# Designing a minibinder against RelE

A tyrosine stands on a helix of RelE, a bacterial addiction module toxin, with lysines and an arginine close by. Here a 63-residue helical minibinder is edited against that surface and the neighbouring helix and strands.

Target sequence: MYELRYSNQFKRQYKKLRCSGRKRIVNELSAVVSLLAKGAVLPDKYHNHKLTGDLKNCWECHIAPDWLLFYKIYGDIVVLELVAMGSHGNLFK

Starting binder: MEEDDDDELMDEFLLLIIEKMIKEAKKNGDANLFFAAFALMFSSPNKEKVAKKVEKILERMEQ

Here is the predicted structure of the unmutated complex.
Amino acid sequence: MYELRYSNQFKRQYKKLRCSGRKRIVNELSAVVSLLAKGAVLPDKYHNHKLTGDLKNCWECHIAPDWLLFYKIYGDIVVLELVAMGSHGNLFK
Amino acid sequence: MEEDDDDELMDEFLLLIIEKMIKEAKKNGDANLFFAAFALMFSSPNKEKVAKKVEKILERMEQ
């Protein structure tokens, strides 16, 4: 049973993306999330990898060359939480 | 309250995901993917509104 959740940070960043008119990024984001929601292994082009440190079960992938998605998986794929997204410069500023 | 606006925006995003999954499931005959897409509707606090919009998506695909 899959449940999709969104952090407050992700919601703000998605709203900003939607207002920017970047339709290709929105489409790629939705494509990546649909793969994650069905439990698929992401294709190599998305450079998916697990983060280390204090953020348990947090993952990072590239939805586009300069755009990152941070997400968490709970209970082995029962819950997918979208944590953050944005361009590299905006995320690390 | 801005929470309602955020819920509508995120339901829009959720519907984009559900539509992609249903299109793929119909194309490939993947019943498990259909089930996963329907299960995602329960992620919304506005399940009834989302379900009605999913029904409209299915109706459009019958063409």

Every structure and outcome here is computed, and none is confirmed by experiment. Each design is compared with its parent sequence, the best so far. Edits are always in the binder, and target residues are marked as RelE's.

## 1. N28K, N32R, A36I

If these edits were made, would binding suffer? No, it is predicted to improve, and this becomes the parent sequence. A36 rested on RelE's Y2, whereas the larger I36 packs on RelE's K38. Positions 28 and 32 make no steady contact before or after, so the contacts leave the gain largely unexplained.

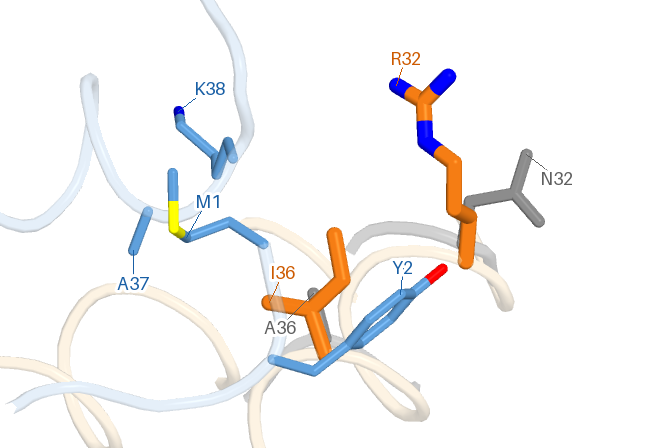
A36I and N32R near RelE's Y2, A37 and K38, with old side chains gray, new ones orange and target residues blue. Only one of the repeated predictions is pictured each time, with dashes for its possible hydrogen bonds; only those that persist from model to model count as bonds in the text.

## 2. M10E, L14F, M21S, A39E

Are these edits bad news for binding? Yes, the prediction is far worse, with no reliable bound arrangement. M10 lay against RelE's Y6, F10, K11 and Y14, a largely aromatic patch that probably suits a charged glutamate poorly. The other edited positions only grazed the target.

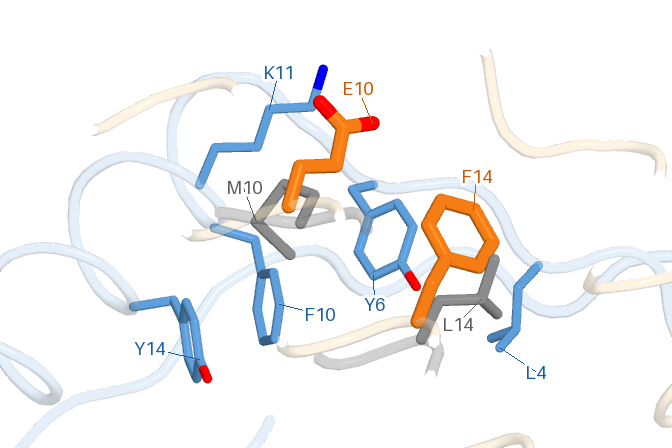
M10E and L14F beside RelE's L4, Y6, F10 and Y14.

## 3. L9W, E12Y, L14K, L33Y

Is this variant worth pursuing? No, its predicted binding is far worse, and its placement is uncertain. L9 packed on RelE's Y14, K15 and R18, and E12 formed a salt bridge with that arginine. Tyrosine cannot supply the charge, and tryptophan may crowd the site.

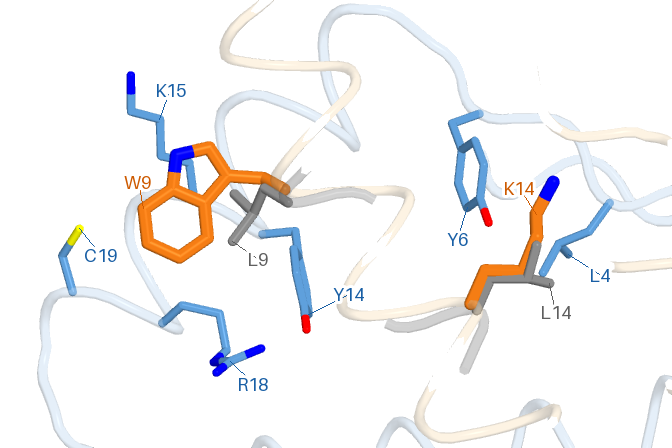
L9W and L14K beside RelE's Y6, Y14, K15 and R18.

## 4. L9I, E12K, L14V, L33M

Should we expect these edits to boost binding? No, expect a steep decline. I9 no longer reaches RelE's R18, and K12 replaces the salt bridge to it with a like charge. The binder's S43 also loses its hydrogen bond to the backbone of RelE's L4.

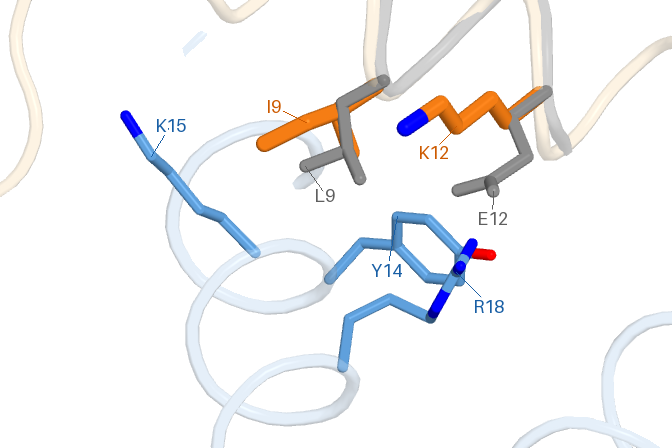
L9I and E12K beside RelE's Y14, K15 and R18.

## 5. D6Y, I17Q, A39L

Would binding suffer with these edits? Yes, badly, the prediction says. I17 packed on RelE's S30, V33 and S34. Q17 adds hydrogen bonds there, and Y6 gains packing on RelE's K11, R12 and K15, but the binder's K20 and L40 lose contacts. Perhaps burying a polar amide costs more than its bonds repay.

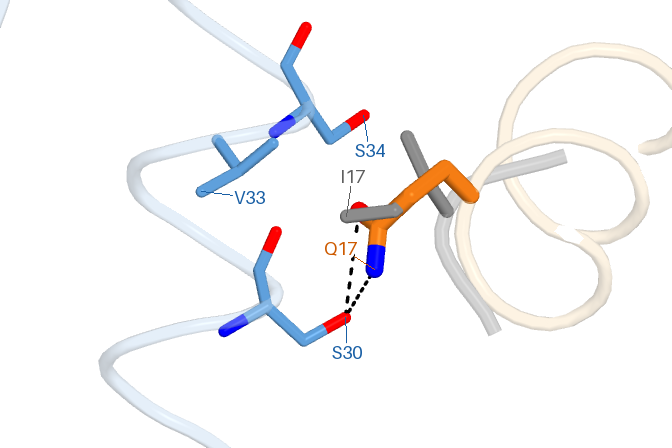
I17Q against RelE's S30, V33 and S34.

## 6. M10F, E24R, A39S, S43E

Do these edits spell trouble? Yes, predicted binding falls sharply. F10 keeps the methionine's partners. R24, however, trades a salt bridge with RelE's K38 for a like-charge encounter, and E43 gives up the bond to RelE's L4 to sit near RelE's acidic E3. Repulsion is a plausible cause.

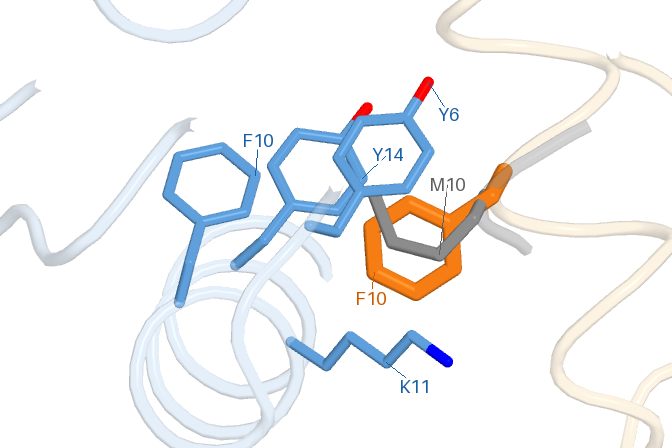
M10F against RelE's Y6, F10, K11 and Y14.

## 7. I17V, I22L

Does this variant deserve pursuit? Yes, it is predicted to bind better and becomes the parent sequence. V17 keeps the packing on RelE's S30, V33 and S34, while position 22 stays off the interface. The binder's K20 now hydrogen-bonds to RelE's N27, and its R32 to the backbone of RelE's K38. The smaller valine may let the helices settle, though neither edit is tested alone.

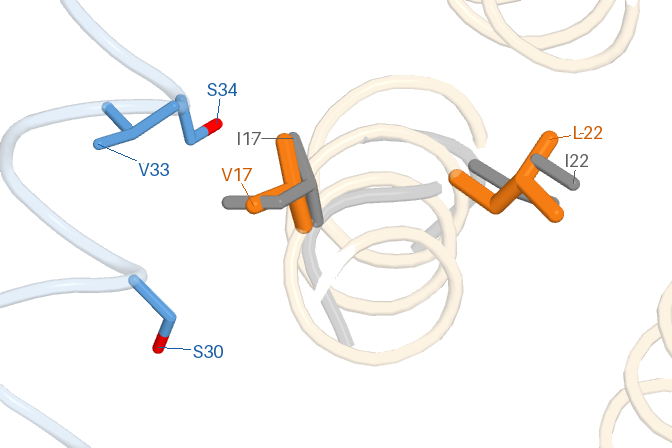
I17V and I22L, with RelE's S30, V33 and S34.

## 8. D5E, P45K, N46D, E62D

Can we expect a boost here? No, predicted binding is about the same, and the parent sequence stays. None of these positions touches RelE steadily, before or after.

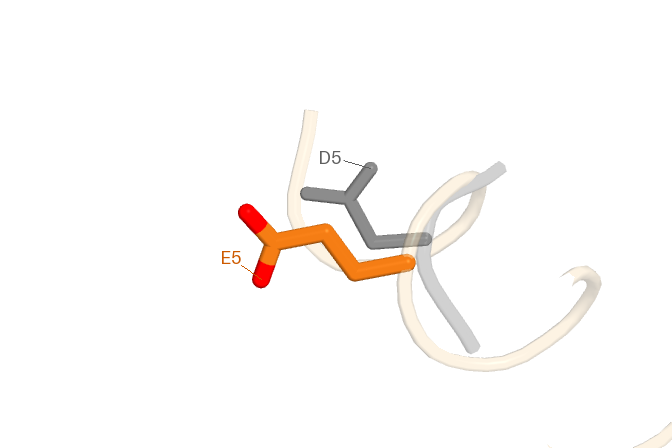
D5E, with no target residue close enough to draw.

## 9. E12D, L33V, S43L

If we made these edits, would binding weaken? Yes, the predicted loss is large. D12 keeps the charge but seems too short to bridge to RelE's R18. L43 packs on RelE's E3 and L4 but lacks the hydroxyl for serine's hydrogen bond. V33 still meets RelE's K38.

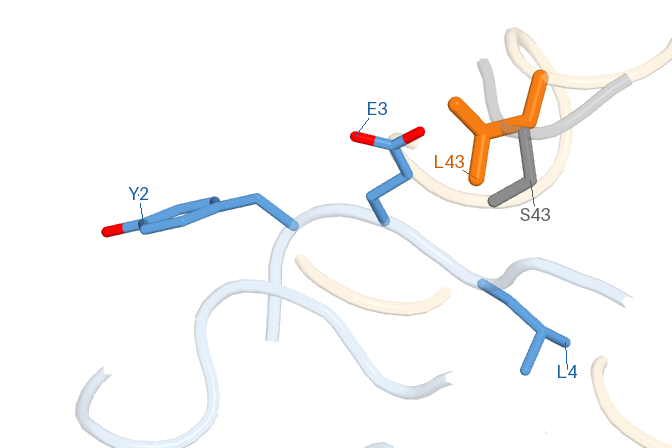
S43L beside RelE's Y2, E3 and L4.

## 10. E2P, K20N, M21L, K52R

Is this bad news for the binder? No, it is good news in the prediction, and we have a new parent sequence. N20 gives up lysine's bond to RelE's N27 but hydrogen-bonds to RelE's S30 and S34, whose hydroxyls suit an amide. L21 shifts from RelE's A37 to K38 while staying on S34. Positions 2 and 52 remain out of contact.

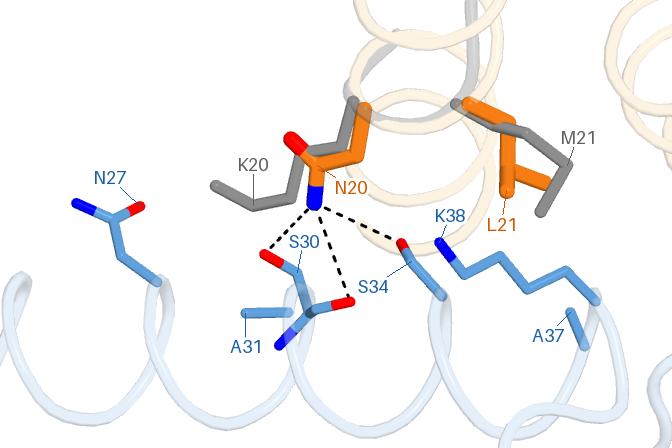
K20N and M21L beside RelE's N27, S30, S34 and K38.

## 11. L9Y, N20F, R32K, L33V

Is this one worth taking further? No, it is predicted to bind worse. Y9 extends leucine's packing to RelE's C19, but F20 cannot make asparagine's hydrogen bonds. K32 loses the bond to the backbone of RelE's K38, which V33 now only brushes. The lost bonds may outweigh the added packing.

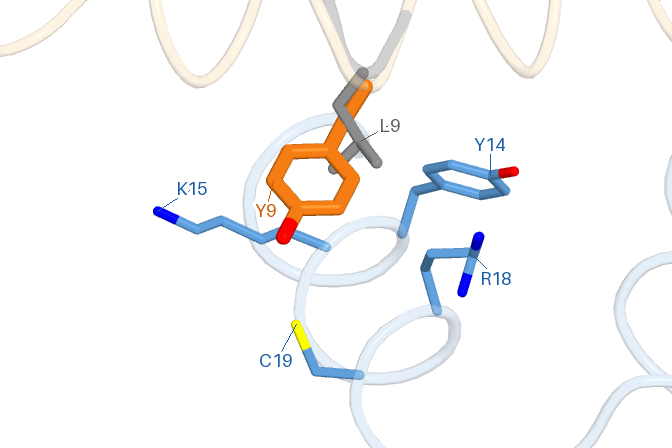
L9Y against RelE's Y14, K15, R18 and C19.

## 12. F13L, A39S, F42Q, S44A

Should these edits strengthen binding? No, a decline is predicted. F13 spanned RelE's Y6, Y14, L29, S30, V33 and L82. L13 picks up RelE's F10 but loses Y6, V33 and L82, suggesting that it underfills this hydrophobic pocket. The binder's S43 also lets go of RelE's L4.

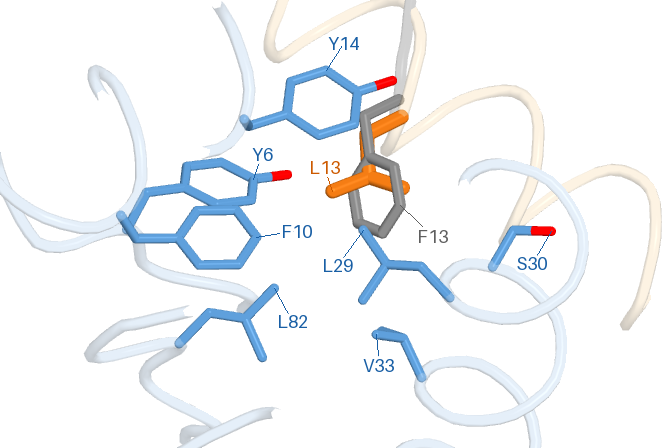
F13L among RelE's Y6, F10, Y14, L29, V33 and L82.

## 13. E12A, L21E, E24D, I36M

Would these edits hurt binding? Yes, the computed drop is large. A12 abandons RelE's R18. Around RelE's K38, E21 loses leucine's packing, D24 keeps the salt bridge without glutamate's packing, and the binder's R32 loses its hydrogen bond. M36 preserves its contact. Several losses probably add up.

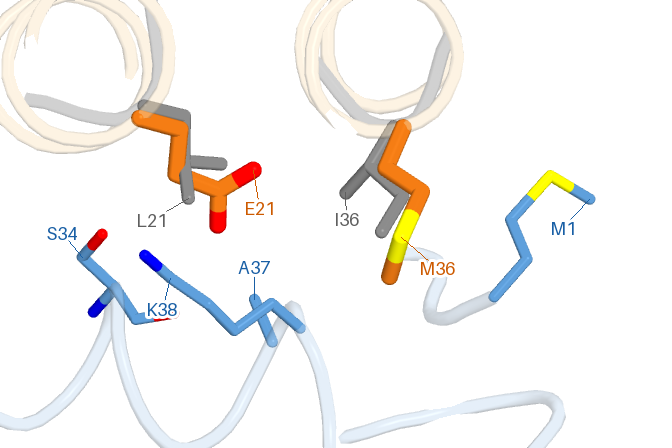
L21E and I36M beside RelE's S34, A37 and K38.

## 14. L9R, M10Y, E24I, S43A

Are these edits unwelcome? Yes, predicted binding is far worse, and no trustworthy complex emerges. R9 brings positive charge to where leucine packed on RelE's K15 and R18. I24 cannot bridge to RelE's K38, nor can A43 make serine's bond to RelE's L4. Any of these, or the bulkier Y10, could contribute.

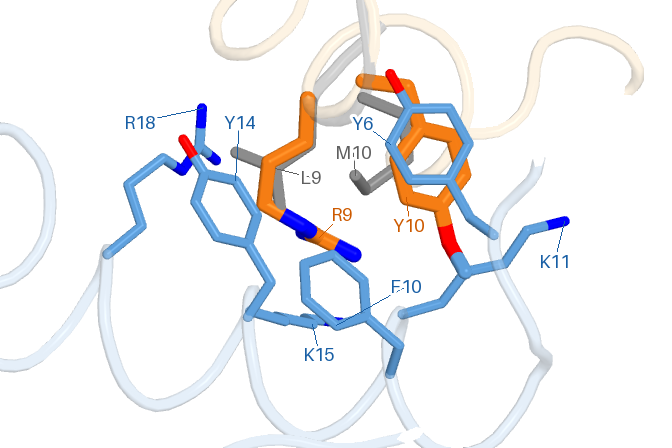
M10Y and L9R beside RelE's Y6, Y14, K15 and R18.

## 15. F13R, L14Q, S43D

Is this variant a promising lead? No, it fares far worse in the prediction and finds no dependable fit. Arginine would put a charge in the hydrophobic pocket that F13 filled, and D43 would bring an acid near RelE's E3. Both seem costly.

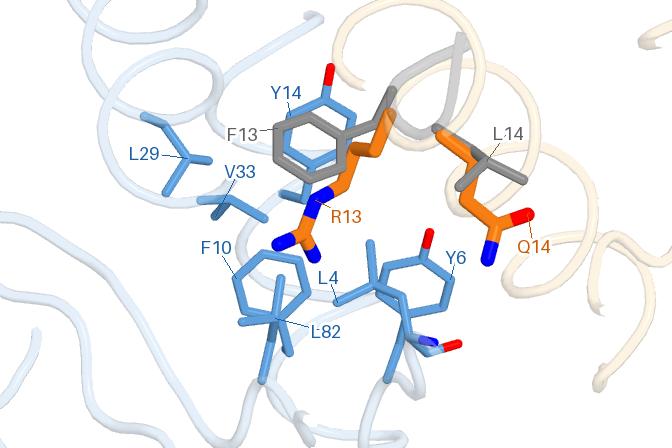
F13R and L14Q laid onto the parent sequence's pose, near RelE's L4, Y6, Y14, V33 and L82.

## 16. E12G, L14V, R32H, L33I

Is a boost likely from these edits? No, expect weaker binding. G12 has no side chain to pair with RelE's R18, and glycine tends to loosen helices. H32 loses the bond to RelE's K38, and the binder's S43 slips off RelE's L4. V14 and I33 keep their predecessors' contacts.

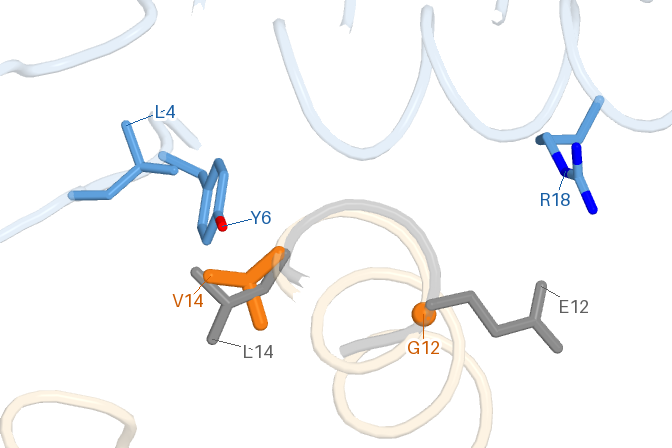
L14V and E12G beside RelE's L4, Y6 and R18.

## 17. L9I, E12F, L21F, E24D

With these edits, would binding suffer? Yes, greatly, by the prediction. I9 loses RelE's R18, and F12 packs on it without pairing charges. F21 adds RelE's A37 and D24 keeps its salt bridge, but the binder's R32 and I36 lose RelE's K38, perhaps nudged by the bulkier ring.

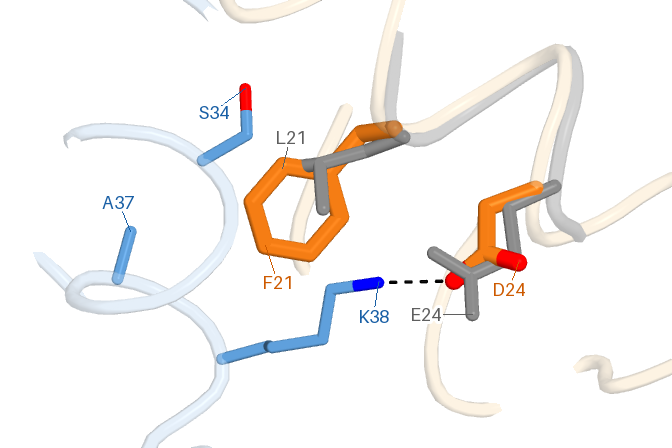
L21F and E24D beside RelE's S34, A37 and K38.

## 18. M1S, L16M, N20R, M41V

Do these edits bode ill? No, predicted binding improves, and this design is carried forward. M16 extends leucine's contact with RelE's S30 to V26. R20 gives up asparagine's bond to RelE's S34 but bonds to S30 and the backbone of N27, while packing along S30, A31 and S34. Longer reach may explain the gain, since positions 1 and 41 make no steady contact.

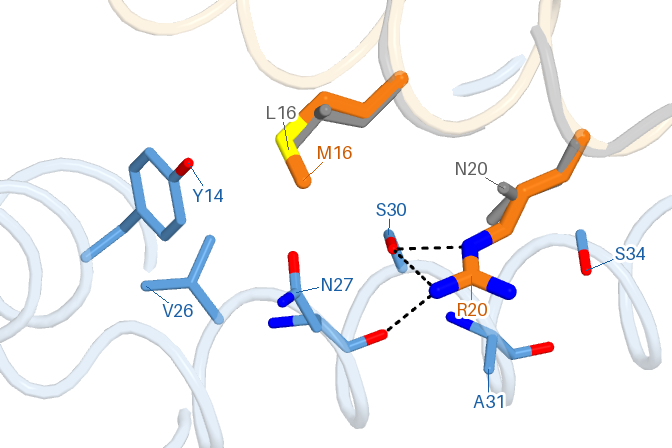
N20R and L16M beside RelE's V26, N27, S30, A31 and S34.

## What RelE wants from a binder

Design 18 is the best overall and is predicted to bind far better than the start. It combines the edits of designs 1, 7, 10 and 18, with R20 replacing N20.

Final binder: SPEDDDDELMDEFLLMVIERLLKEAKKKGDARLFFIAFALVFSSPNKEKVARKVEKILERMEQ

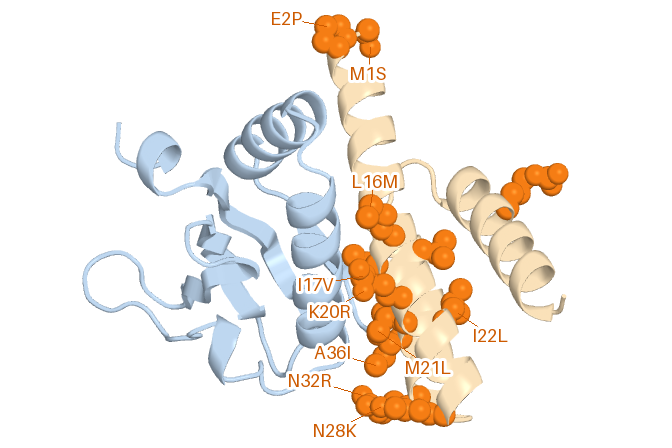
The final complex, with RelE pale blue, the binder pale orange and side chains that differ from the start as orange spheres.

Because edits come in groups, single-position preferences are inferences. The predictions favor a hydrophobic face on the binder's first helix: L9 and M10 around RelE's Y14, a ring at 13 to fill the pocket, and a small valine at 17. Beside these, they favor a flexible M16 and a hydrogen-bonding side chain at 20, with arginine in the best design.

At the edges, they favor glutamates at 12 and 24 to pair with RelE's R18 and K38. The binder's L21, L33 and I36 pack on that lysine, R32 bonds to its backbone, and S43 holds the backbone of RelE's L4.

The predictions argue against charges on the hydrophobic face, like charges facing RelE's R18, K38 or E3, shortened glutamates, and hydrogen bonds traded for bulk.